Single substitutions in a nanobody directed at a clostridial Fe-S metabolism protein

The target was an Fe-S metabolism associated domain-containing protein from Clostridia.

Target sequence, possibly one domain of the protein: MDEKYQTDICRAEKKYIDSLFRLQDPGSQCEYLLMLGMEKPPLDSLRADRYRIGGCRTAIWLRAEDRDGMVHFYSDSDSLLVRGVLSILEELYQARTPEIIKSHPMRFLNYISDDVIYPEIKENGLSKCYQILARM

Starting nanobody, numbered sequentially along the chain: QVQLQESGGGLVQPGGSLRLSCAASGFTDKRTLLSWVRQAPGEGREWVSSISLKNGETFYAKSVKGRFTIARDNVKNTLYLLMDSLKSDDTAVYYCAKKVLREGKFDISWGQGTQVTVSS

In silico complex, binder last:
């Protein structure tokens, strides 16, 4: 595995883990994720059933493409909180090989309180997004 | 400087209800969270609830979820907190806050606070 790509993903994720860890309480984490979500514009063309992640009550849409062996993807949600988390996924995994994505599973979700992002959204929505990207 | 004015606090029995209001002009910036934050005597500030002006999505602290409702009246430019099933632990000064996202940080404007006292 290319050491440069591993270092880049680890460094990017550590930034988010450190921020979430310092924020200690669910309210502060909520506001942090809302801030990130406000900076991610919605993508209305993505809001179609064929892109909808199944099994999650919160709407999450994902479209992934293979461009020369690299994953390129677009994501959206009707929840500002989830859009905040999706912005993190985009920074970690955009334009990476599936092999790199598969070797760097999301650890930062463990630092978000279950009161902010419910376990079923983590498991049935966000983890499914990761699996789709990693299996391309 | 935006001036926020809270009202509707008072003394209420356990199990009772109150509606807090926060009047302010300028609720038109979509990058705004409107929040209620409370402070009990001798304690730090505790976030209670927020509503996003971008899409109207609402958020609640675990301690108040299912009992409190945050709402916005766009015509009157007023933020509300509807508090039901009040408990003694809800006794606090309640502050309205306007949080505007600028360059990755919230610029926060606070009101003066309104006292809510829940006692038998």
């Amino acid at each position: 595995m290319d050491e440069k790509y591993q270092t880049d993903i680890c460094r990017a994720e550590k930034k988010y883990i450190d921020s979430l860890f310092r924020l200690q309480d669910p309210g502060s984490q909520c506001e942090y994720l809302l801030m990130l979500g406000m900076e991610k514009p919605p993508l209305d063309s993505l809001r179609a059933d064929r892109y909808r992640i199944g099994g999650c009550r919160t709407a999450i849409w994902l479209r992934a493409e293979d461009r020369d062996g690299m994953v390129h993807f677009y994501s959206d949600s009707d929840s500002l909180l989830v859009r905040g988390v999706l912005s993190i996924l985009e920074e970690l995994y955009q334009a990476r090989t599936p092999e790199i994505i598969k070797s760097h599973p999301m650890r930062f979700l463990n630092y978000i309180s279950d009161d902010v992002i419910y376990p079923e959204i983590k498991e049935n929505g966000l983890s499914k997004c990761y699996q789709i990207l990693a299996r391309m | 400087q935006v001036q926020l004015q809270e009202s509707g606090g008072g003394l209420v029995q356990p199990g009772g209800s109150l509606r807090l209001s926060c009047a302010a002009s300028g609720f038109t910036d979509k990058r705004t969270l409107l929040s209620w934050v409370r402070q009990a005597p001798g304690e730090g500030r505790e976030w209670v609830s927020s509503i996003s002006l971008k899409n109207g999505e609402t958020f609640y602290a675990k301690s108040v979820k299912g009992r409190f409702t945050i709402a916005r009246d766009n015509v009157k430019n007023t933020l509300y907190l509807l508090m039901d099933s009040l408990k003694s632990d809800d006794t606090a000064v309640y502050y309205c806050a306007k949080k505007v996202l600028r360059e990755g940080k919230f610029d926060i404007s606070w009101g003066q606070g309104t006292q809510v006292t829940v006692s038998s």

All structures and outcomes described here were computational predictions, and none was measured experimentally.

1. The first design carried L33G in the nanobody's CDR1, where Leu33 rested against the target's Leu34. The substitution was predicted to impair binding, and the starting sequence was retained. The variant could not be placed reliably on the target. Glycine has no side chain, so it probably left a hydrophobic patch uncovered and may also have loosened the loop.

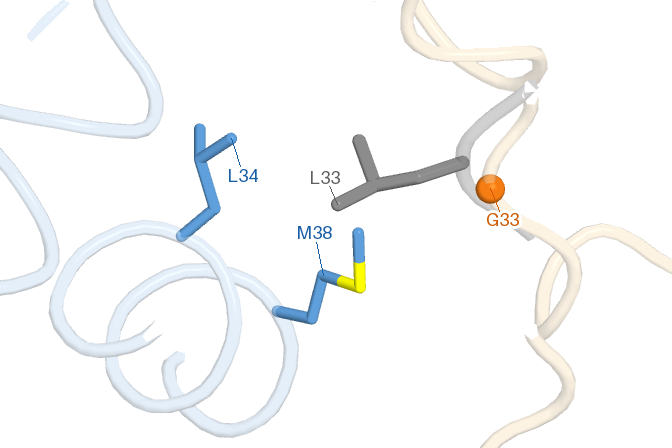
L33G laid onto the earlier design's pose, with the old side chain in gray, the new residue in orange and the target's Leu34 and Met38 in blue. Here and below, any dashes link polar atoms that lie close in one sampled model; the discussion ignores those that don't recur across predictions.

2. K54L replaced a CDR2 lysine that lay against the target's Leu80 and hydrogen-bonded to the backbone of its Met38. The modelled binder was far tighter than the starting one and became the best design so far. Leu54 kept the Leu80 contact and gave up the hydrogen bond. A nonpolar side chain probably suited this spot because it could sit beside Leu80 without the cost of stripping water from a charge.

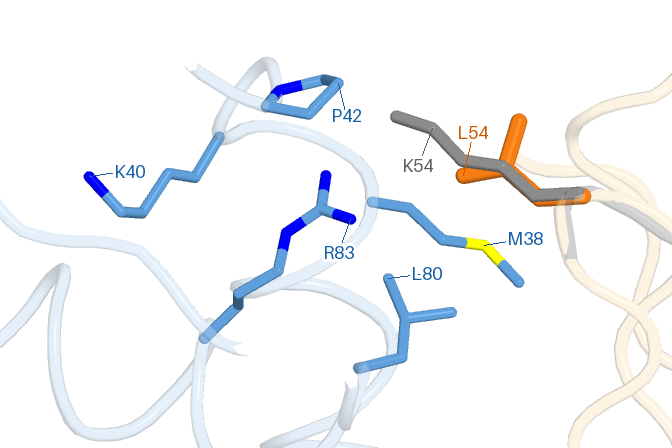
K54L with the target's Met38, Lys40, Pro42, Leu80 and Arg83.

3. With Leu54 carried forward, K105M altered a CDR3 lysine that only grazed the target's Met35. The predicted effect was to reduce binding, and the lysine was kept. Met105 made equally marginal contact with Met35, so the contacts did not explain the loss.

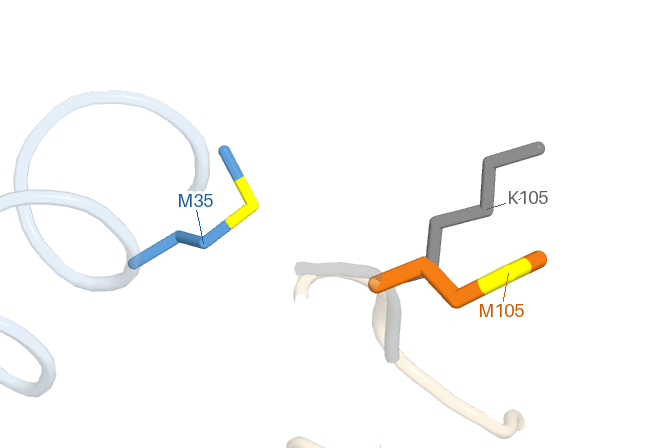
K105M with the target's Met35.

4. F106I changed a CDR3 phenylalanine that lay across Glu31, Met35 and Met38 on a target helix. It was predicted to be a large setback and was not adopted. No dependable binding orientation emerged. The smaller, branched isoleucine presumably could not cover successive helical turns as the broad aromatic ring had.

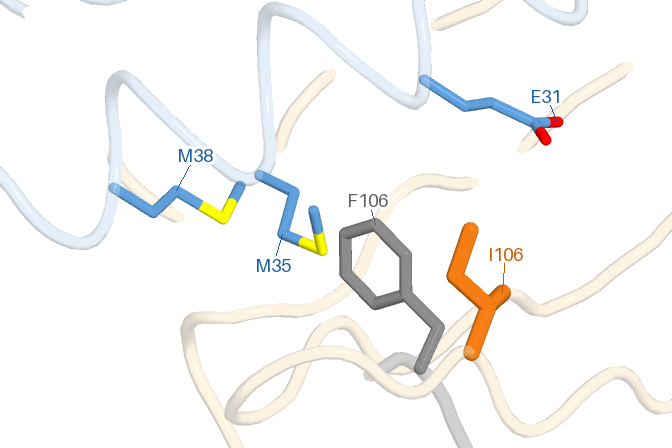
F106I with the target's Glu31, Met35 and Met38.

5. K99S replaced the CDR3 lysine that lay along the target's Glu31 and formed a salt bridge with it. The substitution greatly impaired predicted binding, so Lys99 stayed. The arrangement of the complex became uncertain. Serine is short and neutral, and it probably left the Glu31 carboxylate within the interface without a compensating charge.

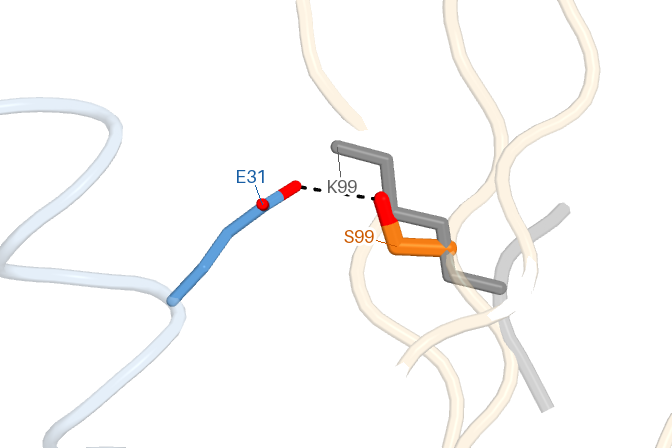
K99S with the target's Glu31.

6. L101W introduced tryptophan in CDR3, where Leu101 touched the target's Met35, Met38 and Glu39. This binder was computed to be far looser than the best design so far and was set aside. It yielded no trustworthy structure of the complex. The rigid indole ring may have been too bulky for the space that leucine occupied against the helix.

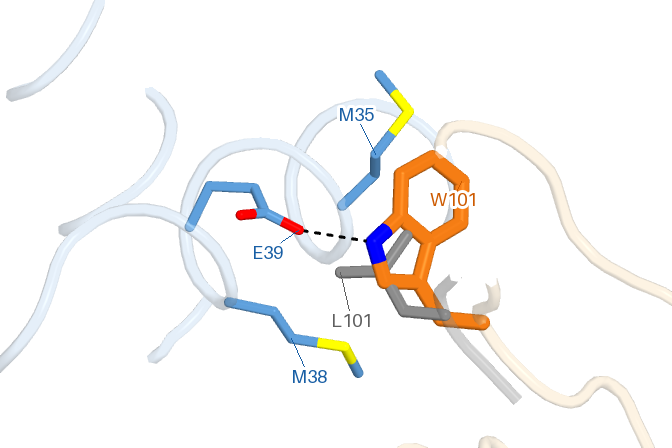
L101W with the target's Met35, Met38 and Glu39.

7. L54H exchanged the CDR2 leucine beside the target's Leu80 for histidine. Its computed effect was a large reduction in binding, and Leu54 was retained. His54 still met Leu80 and added a hydrogen bond to the target's Arg83. Both lysine and histidine had thus formed hydrogen bonds here yet fared far worse than leucine, which suggested that nonpolar character mattered more at this position.

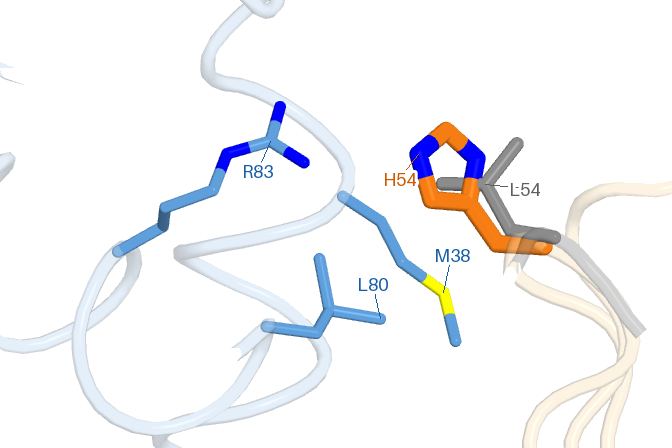
L54H with the target's Met38, Leu80 and Arg83.

8. L33I replaced the CDR1 leucine resting on the target's Leu34 with its isomer. It was a predicted improvement and joined Leu54 in the best design so far. Ile33 preserved the Leu34 contact and also reached the target's Glu31 and Met38. Taken with the glycine variant, this implied that the site favored hydrophobic bulk, and that branching nearer the backbone fitted the helix surface better.

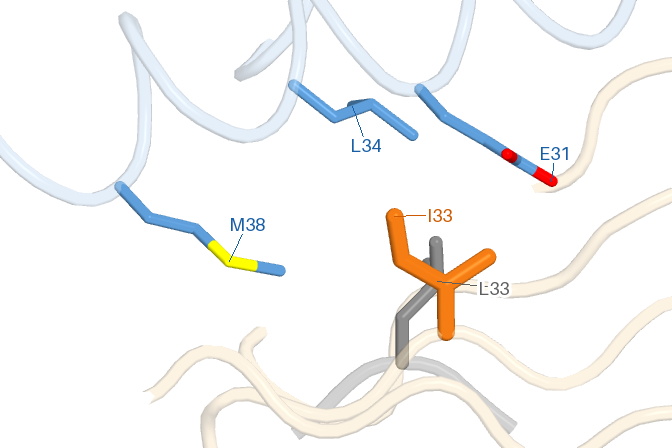
L33I with the target's Glu31, Leu34 and Met38.

9. S52T added a methyl group to a CDR2 serine that only brushed the target's Met38 and Leu80. The substitution improved modelled binding and was carried forward with Ile33 and Leu54. Thr52 sat against the target's Leu34 and Leu80. The methyl group probably filled a small hydrophobic gap between these leucines.

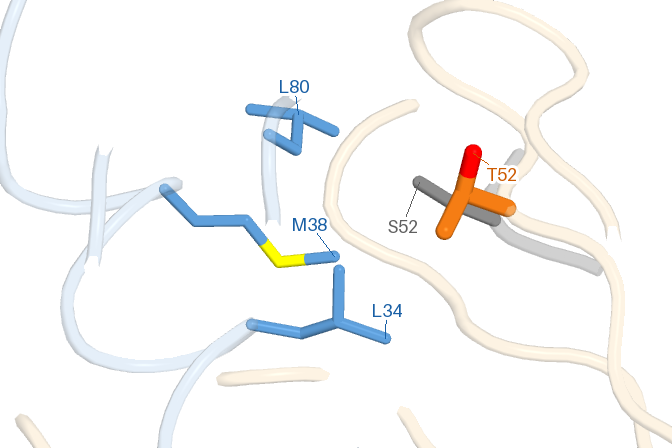
S52T with the target's Leu34, Met38 and Leu80.

10. T52L placed leucine at the same position, where threonine touched the target's Leu34 and Leu80. The binder was expected to be far looser than the best design so far, and Thr52 remained. No reliable placement on the target was obtained. A gap that accepted one extra methyl group was probably too shallow for leucine, although loss of the hydroxyl may also have contributed.

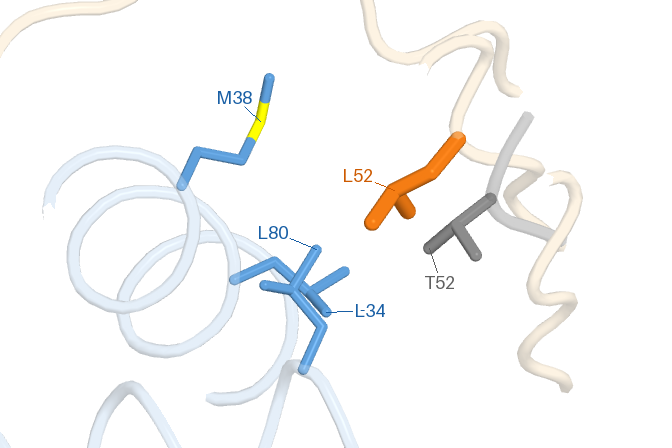
T52L with the target's Leu34, Met38 and Leu80.

11. S35N changed the nanobody's Ser35, a CDR1 residue without persistent target contact. It did essentially nothing to predicted binding, and serine was kept. Asn35 likewise made no lasting contact, suggesting that either small polar residue could sit here without affecting the interface.

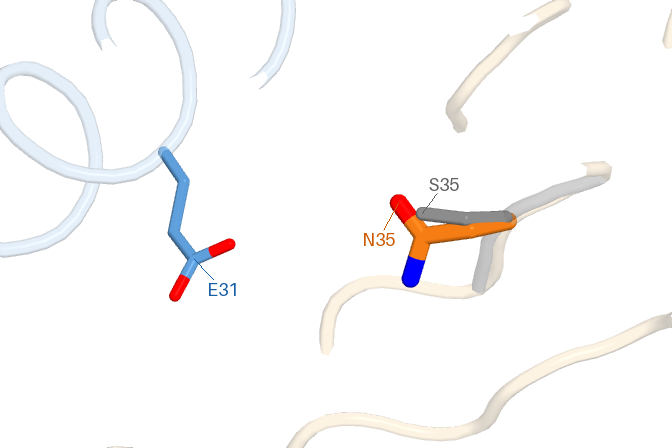
S35N with the target's Glu31.

12. E57D shortened a CDR2 glutamate that lay against the target's Ser79 and hydrogen-bonded both to that serine and to the backbone of Leu80. The computed result was a large setback, so Glu57 stayed. Asp57 lost these bonds and only skimmed Leu80, while the nanobody's Asn55 also lost its contact with Leu80. Because the charge was unchanged, the likely cause was reach: the carboxylate seemed to need the extra methylene to engage the target loop.

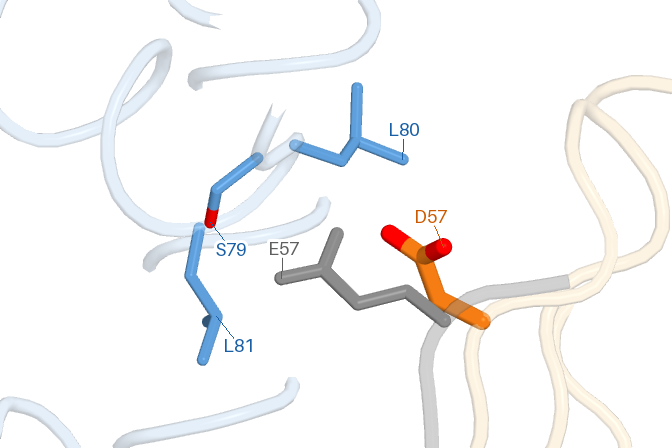
E57D with the target's Ser79, Leu80 and Leu81.

13. T52M put methionine in place of the threonine lying against the target's Leu34 and Leu80. It severely impaired predicted binding and was not kept. Met52 contacted the target's Leu34, Met35 and Met38, and the nanobody shifted. Its Ile33 moved from Leu34 and Met38 to Met35, its Trp47 left the target's Pro26, and both its Ser35 and Trp47 gained hydrogen bonds to the target's Glu31. Like leucine, methionine appeared too large for the site, and the new contacts evidently did not compensate for the displacement.

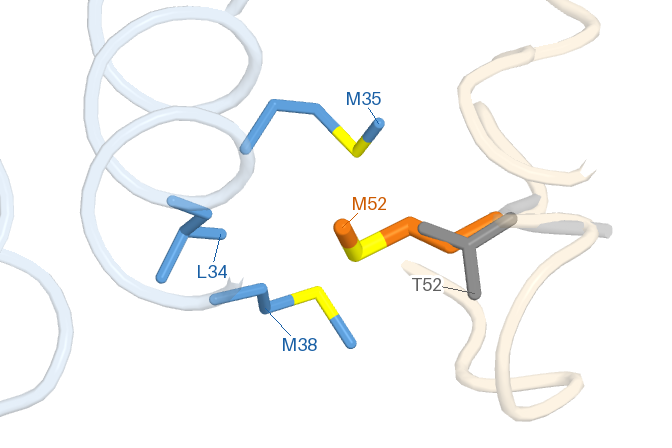
T52M, with the earlier binder laid onto the new pose, beside the target's Leu34, Met35 and Met38.

14. F59I replaced a CDR2 phenylalanine that contacted the target's Cys30, Leu34 and Leu81. The substitution was predicted to be about neutral, and Phe59 was retained. Ile59 kept Cys30 and Leu81 but no longer reached Leu34. This nonpolar patch apparently did not require an aromatic ring.

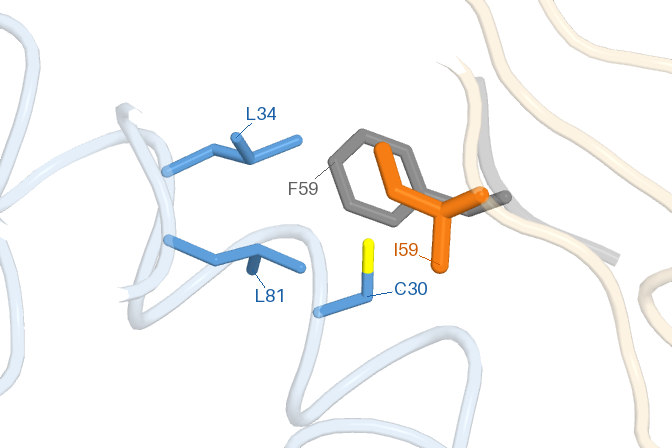
F59I with the target's Cys30, Leu34 and Leu81.

15. F59Y added a hydroxyl to the same ring lying on the target's Cys30, Leu34 and Leu81. Its modelled effect was to reduce binding, and it was not adopted. Tyr59 preserved those contacts, and the nanobody's Ser35 gained a hydrogen bond to the target's Glu31. However, the nanobody's Asn55 lost its hydrogen bond to the Asp78 backbone and its contact with Leu80, while Glu57 lost its hydrogen bond to Ser79. Accommodating the hydroxyl may have disturbed the fit of CDR2 against this stretch of the target.

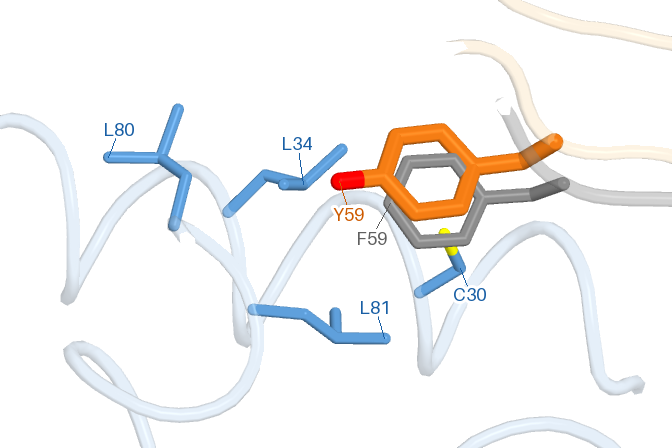
F59Y with the target's Cys30, Leu34, Leu80 and Leu81.

16. F59L substituted leucine for the phenylalanine on the target's Cys30, Leu34 and Leu81. The binder was predicted to be on par with the best design so far, which was left unchanged. Leu59 touched Cys30 and Leu34 but not Leu81. As with isoleucine, partial coverage by a wholly nonpolar side chain seemed sufficient.

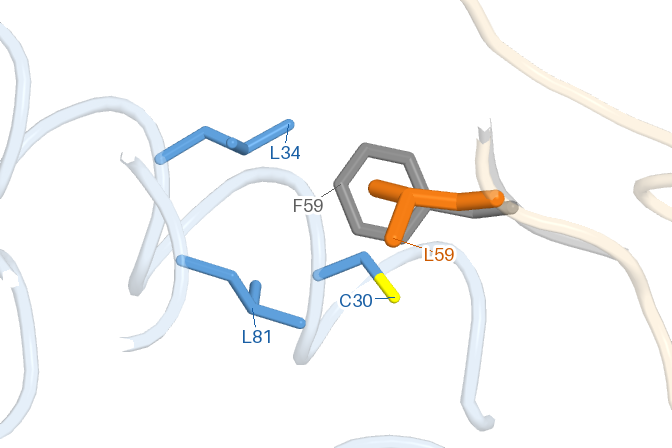
F59L with the target's Cys30, Leu34 and Leu81.

The best design overall combined L33I, S52T and K54L. It was predicted to bind far better than the starting nanobody, and its interface was modelled with confidence.

Final sequence: QVQLQESGGGLVQPGGSLRLSCAASGFTDKRTILSWVRQAPGEGREWVSSITLLNGETFYAKSVKGRFTIARDNVKNTLYLLMDSLKSDDTAVYYCAKKVLREGKFDISWGQGTQVTVSS

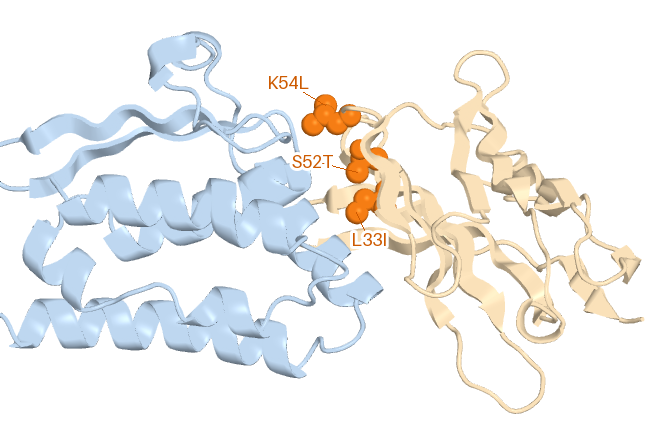
The whole final complex, with the target in pale blue, the nanobody in pale orange and the side chains changed by L33I, S52T and K54L as orange spheres.

Taken together, the predictions favored a binder that covered the target's helical face from Cys30 to Met38, along with Leu80 and Leu81, using closely fitted, mostly nonpolar side chains. On the nanobody this meant isoleucine at 33, the small, branched threonine at 52, leucine at 54 and 101, and phenylalanine at 106. Position 59 accepted phenylalanine, isoleucine or leucine about equally.

The favored polar residues were long enough to reach specific partners: the nanobody's Lys99 paired with the target's Glu31, and its Glu57 bonded to Ser79 and the Leu80 backbone. Asn55 and the framework residues Trp47, Lys62 and Lys65 also contacted the target but were not varied. The predictions argued against glycine at 33, long side chains at 52, lysine or histidine at 54, aspartate at 57, tyrosine at 59, serine at 99, tryptophan at 101, methionine at 105 and isoleucine at 106. They gave no support to trading a well-fitted nonpolar side chain for an extra hydrogen bond.